Nanobody variants against a Campylobacter ureolyticus DUF3168 protein

The nanobody covered a surface of the DUF3168 domain-containing protein from Campylobacter ureolyticus that ran from a helix, through a largely hydrophobic loop, onto a strand.

Target sequence: MMIINLVKYLKDNLGIEFYPEIAPKSAKSPCGVYNIINESERISVNLGSFQTDFFIQIDIYTTSYKEAQIFKEKLKNALFGFERPIIALNFKESFEYDEYRLICEFESFE

Starting nanobody: QVQLVESGGGLVQAGGSLRLSCAASGFTFDDGPAGWYRQAPGKQRELVAAINGDGRINYGDSVKGRFTISRGNAKNTVYLQMNSLSVEDTAVYYCARRDYSSSGSPQSRSTLYWGQGTQVTVSS

In silico complex, binder last:
Amino acid sequence: MMIINLVKYLKDNLGIEFYPEIAPKSAKSPCGVYNIINESERISVNLGSFQTDFFIQIDIYTTSYKEAQIFKEKLKNALFGFERPIIALNFKESFEYDEYRLICEFESFE
Amino acid sequence: QVQLVESGGGLVQAGGSLRLSCAASGFTFDDGPAGWYRQAPGKQRELVAAINGDGRINYGDSVKGRFTISRGNAKNTVYLQMNSLSVEDTAVYYCARRDYSSSGSPQSRSTLYWGQGTQVTVSS
């Protein structure tokens, strides 16, 4: 399953823990969260077969802007070398309650 | 604008070798992530090899130890040395490169670019 492989791959490459949907209260910064935002099925013209498209969100929580930028670069690099192509890659950043949140959205398929 | 040009594909006997080249132009940064994916008939496009701007390299599991990616002296060029080829390596090989849309803002977008592909056929 692509998402399980992706999370393991990101954990190995970034050296942080990843949690589904929401980080537990015990989670230590930095940490990651993953969500499948949308999952849709279609017949791929190029494959002549059934394909599942995923729209995925990865959040990285850090305590500083500098740390967030380091993880942004690590994530950009890791998401290029994943077993499936990662397309429509988009980053957003926010800061609330002394917590920096790097938001990464992208598409992939299996 | 942005252009990726692959070369070096062709027909080779099992056990043989090929070297693929990919030349890039029109990119903002020469040393961004670059690499190779492949697609066999009826299969999804999969990673072969990737090299990022700091030289970190990833290989697909099925090619580790047999294929080597490198970046040329001109950093806009990447190579894939393919050794010990087998029939399972038959595919269209695509050069891939990610360009940074450097807006300088807290929100940024990264685009994945593909070459047109080069056919590699391994005969038994």

Numbering is sequential along each chain and follows no antibody scheme. On the helix, target F80 was surrounded by binder P33, A50, A96, R98 and L112. In the loop, target P85 met framework residues Y37, R45 and W114. Along the strand, CDR3 residues P106, S108 and S110 made backbone hydrogen bonds to target E93, F91 and L89.

All structures, gains, losses and neutral effects described here were computed, not measured. Each variant was built on and compared with the reference, the best design so far, which was initially the starting nanobody.

1. G53N+S110D scored far below the reference. Binder G53 had grazed target N77, while S110 had paired with and rested against target L89. The variant had no reliable pose. A carboxylate may have been poorly suited to that leucine and its backbone, but the two replacements were not separated.

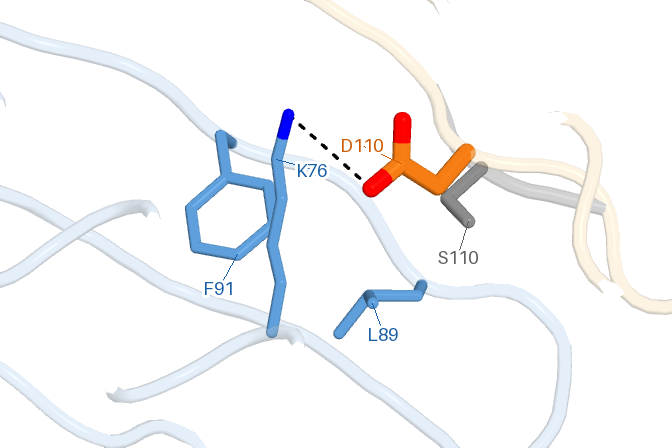
S110D, with the old side chain in gray, the new one in orange, and target K76, L89 and F91 in blue. These views use one predicted model apiece and draw its polar contacts as dashes; a bond that most other predictions lack is treated as absent in the text.

2. A34M+R56S raised predicted affinity and became the reference. Binder position 34 stayed marginal to target F80. Serine gave up the hydrogen bond from R56 to target N13 and only brushed target N77. Nearby, binder N58 exchanged its bond to target Y9 for one to the N77 backbone and contact with G81. The shorter side chain may have let CDR2 settle against the helix end, although M34 could also have contributed.

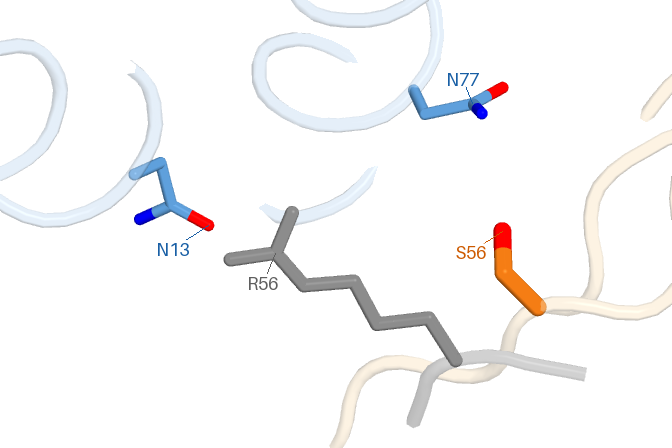
R56S with target N13 and N77.

3. S105K+S110F was predicted to diminish binding greatly. Binder S105 had lacked a steady partner, whereas S110 had made two hydrogen bonds to the backbone of target L89. No dependable complex emerged. Phenylalanine has no hydroxyl and might have crowded the paired strands, making it the likelier cause.

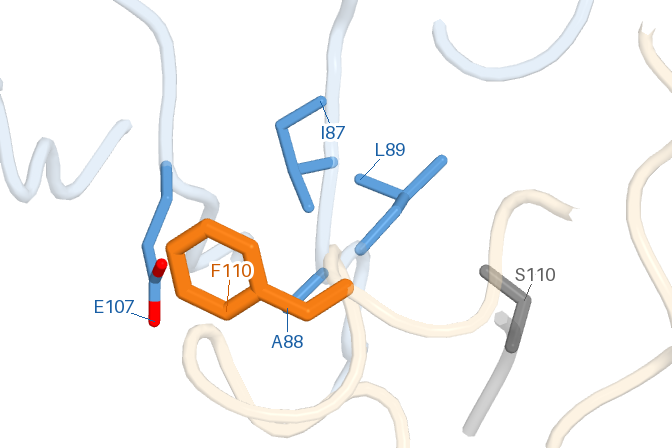
S110F laid onto the reference pose, beside target I87, A88, L89 and E107.

4. With R98W+S110N, predicted binding was much weaker. Binder R98 had lain against target F80 and L89 and hydrogen-bonded to the I86 backbone, using both its hydrocarbon stem and its polar tip. Changing it along with S110 altered two partners of target L89, which could explain why the nanobody could not be placed with confidence.

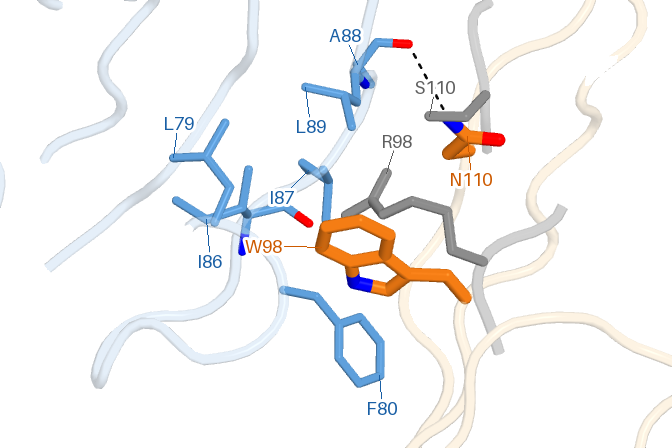
R98W+S110N with target F80, I86, I87 and L89.

5. Predicted affinity fell sharply with D54T+R98V. Binder D54 had hydrogen-bonded to target N77, and R98 had bridged target F80, I86 and L89. Valine is short and has no side-chain donor, so it probably could not do the same, though the uncertain pose left its contacts unknown.

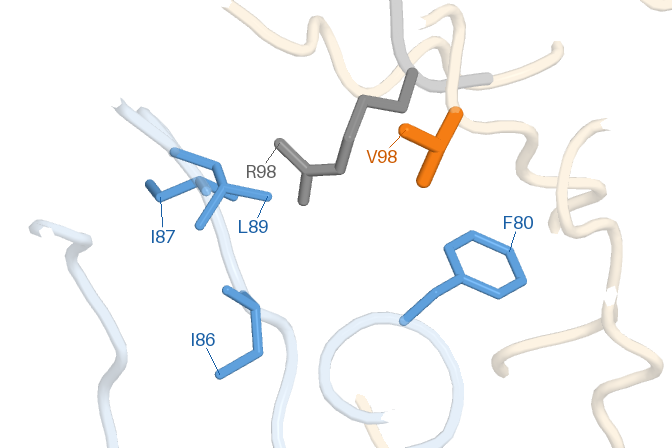
R98V among target F80, I86, I87 and L89.

6. T111M+L112I was expected to reduce affinity substantially. Binder L112 had leaned on target I87, which T111 had only skimmed. No convincing pose resulted. Isoleucine branches closer to the backbone than leucine and may have fitted less well, but the longer methionine could equally have been responsible.

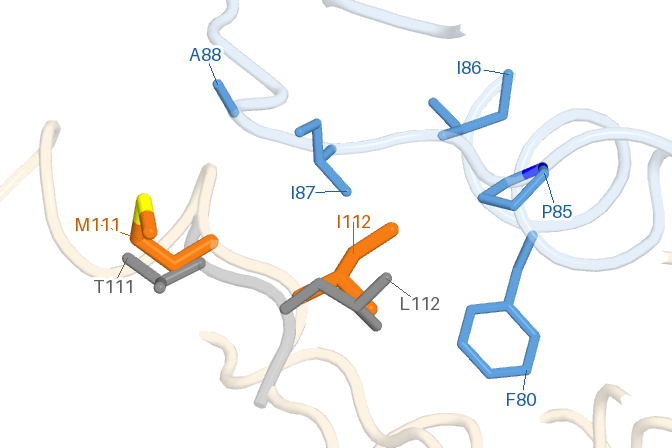
T111M+L112I near target F80, P85 and I87.

7. D54N+L112F scored far below the reference. The replacements removed the charge from a partner of target N77 and put a rigid ring where leucine had met target I87. The binding mode was unresolved. With variant 6, this suggested a preference for leucine at binder position 112, without isolating it.

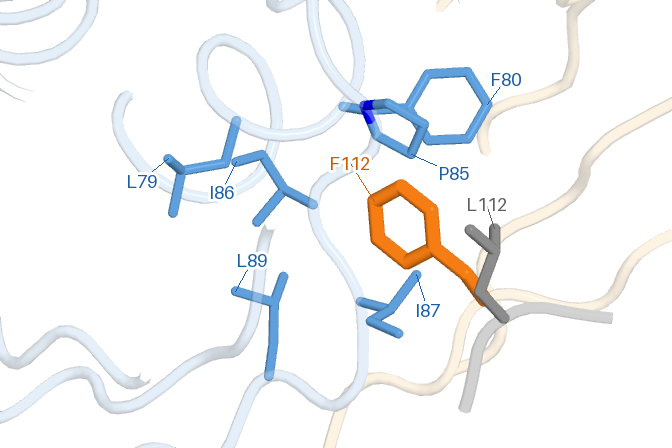
L112F with target F80, P85, I87 and L89.

8. For G35D+A96L, predicted affinity fell steeply. Both small binder residues had been at the fringe of target F80, and the variant yielded no trustworthy pose. Burying an aspartate near that aromatic ring was a plausible penalty, with leucine's share unknown.

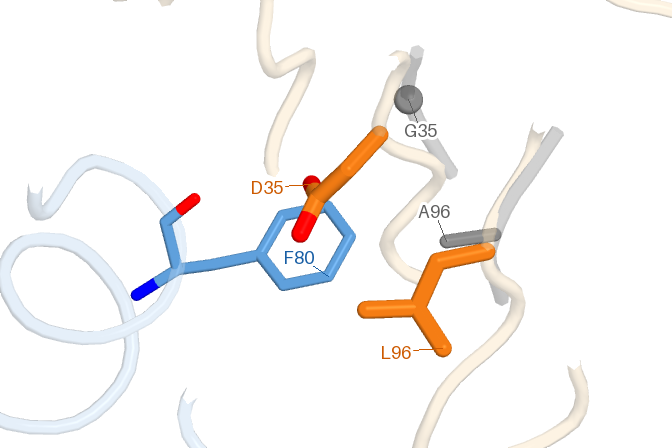
G35D+A96L overlaid on the reference pose, with target F80.

9. P106G+R109T was predicted to boost binding, and both replacements were carried forward. Glycine kept the backbone bond to target E93, and threonine touched target N90 as arginine had. Binder R98 gained packing against target I86, as did binder Y100 and S110 against target L89. Glycine's flexibility or threonine's preference for strands may have seated CDR3 more closely.

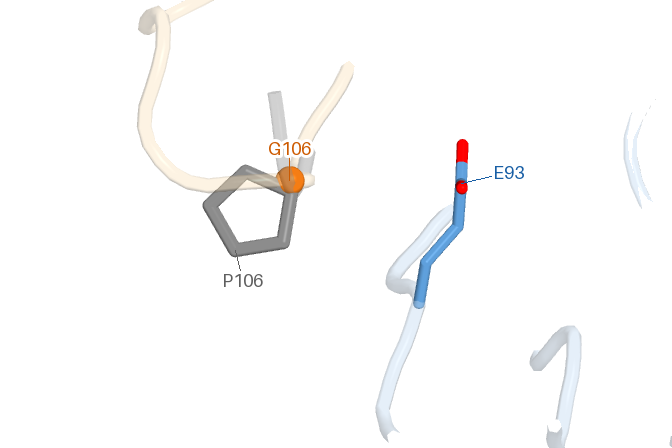
P106G opposite target E93.

10. M34W+N58L gave far weaker predicted binding. Binder M34 had scarcely reached target F80, and N58 had rested on target G81. Tryptophan might have strained the nanobody's core, or leucine might have suited the exposed target backbone poorly. Without a reliable pose, the contacts could not decide.

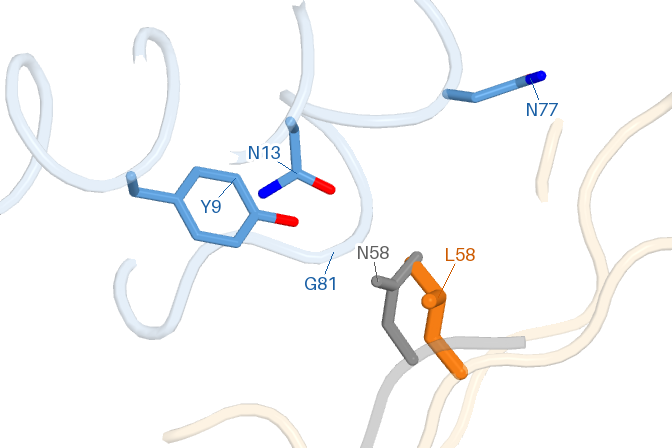
N58L with target Y9, N13, N77 and G81.

11. Predicted affinity rose with D99E+S108E, which became the reference. Binder position 99 had no steady target contact before or after. E108 kept the backbone bond to target F91 and added salt bridges to target K72 and K76 on the helix. Two packing contacts, from binder R98 and S110, were lost. Glutamate's reach and charge beside two lysines offered the likeliest explanation, though S108E was not tested alone.

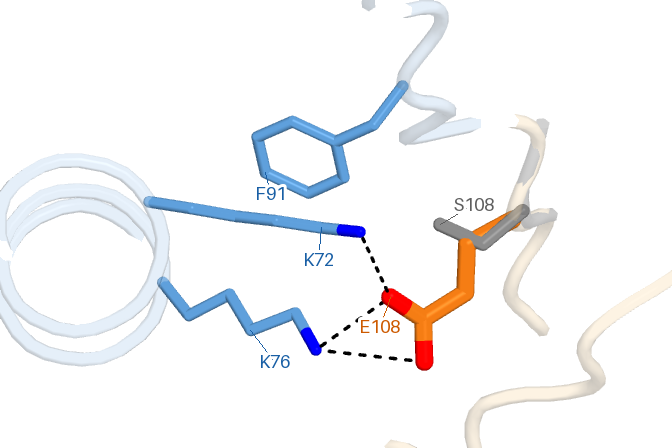
S108E with target K72, K76 and F91.

12. R98V+Q107N scored below the reference. Valine still touched target F80 but lacked arginine's contact with L89 and its bond to the I86 backbone. Binder Y100 also lost target L89. Where Q107 had packed against target K92, asparagine only grazed F91 and K92. Both shorter side chains seemed to leave the strand less well covered.

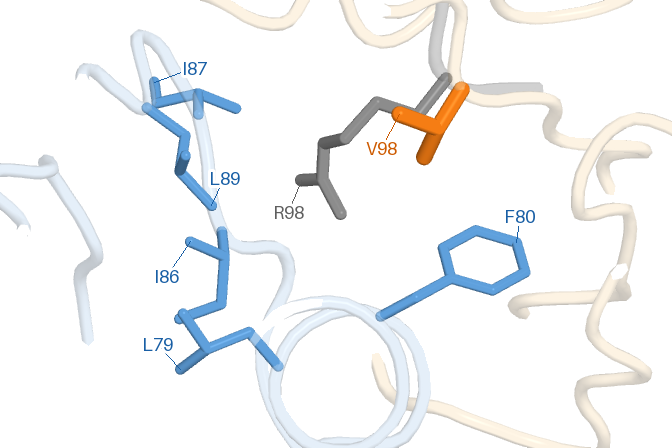
R98V beside target L79, F80, I86, I87 and L89.

13. P33L+N58D was expected to reduce affinity severely. Binder P33 had flanked target F80, and N58 had covered target G81. The modelled placement became unreliable. Leucine may have distorted the fit around F80, or aspartate may have been repelled by backbone carbonyls at the helix end.

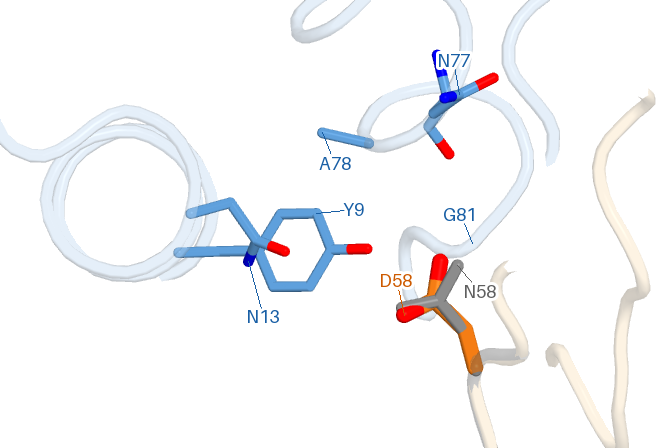
N58D superimposed on the reference pose, with target Y9, N13, N77 and G81.

14. S56H+A96F left predicted affinity about level and was not carried forward. Histidine packed against target N77 and F80, where serine had merely brushed N77. Phenylalanine, despite its size, remained marginal to target F80. Binder Y37 shifted its hydrogen bonding from target F80 to F82 and R84, while binder L47 and N52 each lost a contact. The gains and losses may have cancelled.

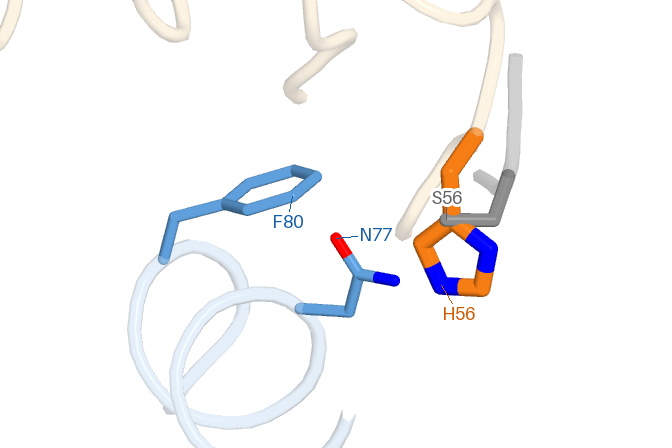
S56H with target N77 and F80.

15. Predicted binding was much weaker for D54Q+R98Y. Glutamine lost the hydrogen bond to target N77, and binder N52 lost its bond to that residue's backbone. Tyrosine, however, reproduced arginine's contacts with target F80, I86 and L89. A looser hold on N77 or the missing positive charge may have mattered, since the contacts at binder position 98 did not explain the drop.

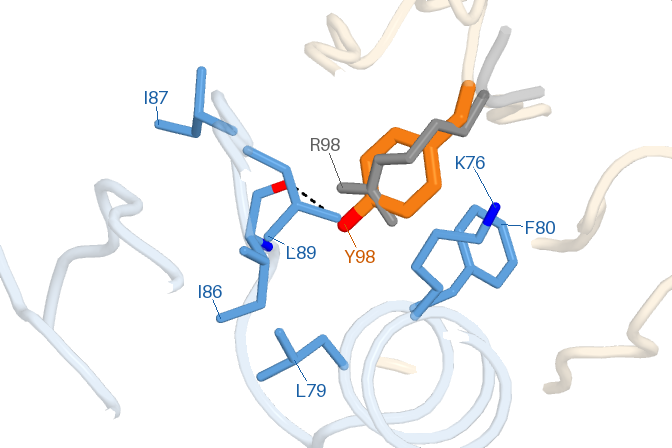
R98Y with target K76, F80, I86 and L89.

16. R98I+T109M was predicted to diminish binding strongly. Isoleucine, like valine, retained target F80 but lost L89 and the I86 backbone bond. Methionine kept the contact with target N90. Farther away, binder Q44 lost target L47 and its bond to the E110 backbone, and binder R45 lost target P85. Arginine's removal was the more evident suspect, though methionine may have contributed.

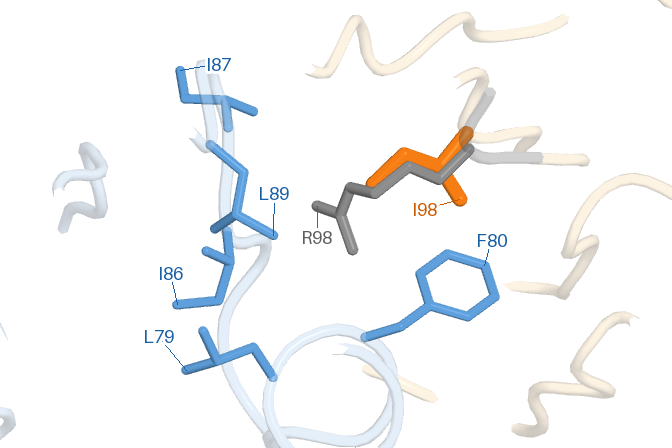
R98I with target F80, I86, I87 and L89.

The best design was variant 11, which carried A34M+R56S+D99E+P106G+S108E+R109T. It scored far above the starting nanobody, and its interface was predicted with confidence.

Final nanobody: QVQLVESGGGLVQAGGSLRLSCAASGFTFDDGPMGWYRQAPGKQRELVAAINGDGSINYGDSVKGRFTISRGNAKNTVYLQMNSLSVEDTAVYYCARREYSSSGSGQETSTLYWGQGTQVTVSS

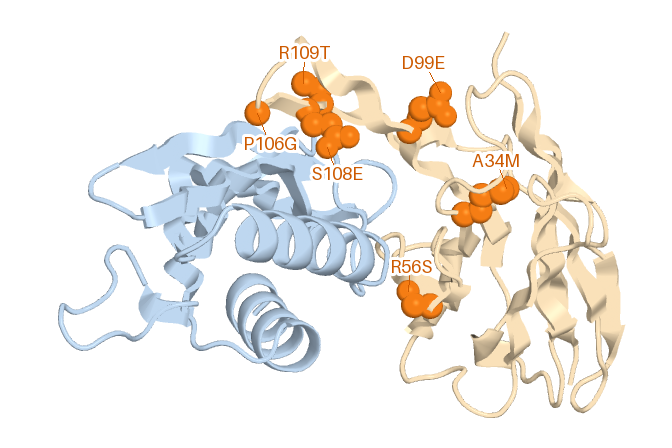
The final complex, with the target in pale blue, the binder in pale orange, and side chains that differ from the start as orange spheres.

The predictions favored a binder that enclosed target F80, covered P85 with framework Y37, R45 and W114, and paired CDR3 positions 106, 108 and 110 with the strand from target L89 to E93. Within CDR3, the preferred combination had arginine at 98 to span hydrophobic side chains and reach the backbone, glutamate at 108 facing target K72 and K76, a small hydrogen-bonding serine at 110, and leucine at 112 against target I87. Glycine at 106 and threonine at 109 were favored together. Along the helix, the best design kept binder P33 against target F80, and polar N52, D54 and N58 around target N77 and G81.

The predictions disfavored variants that replaced binder R98, D54, N58 or L112, put larger or charged side chains at 110, or introduced an acid at 35 near target F80. Because the replacements always came in pairs, each single-position preference remained an inference.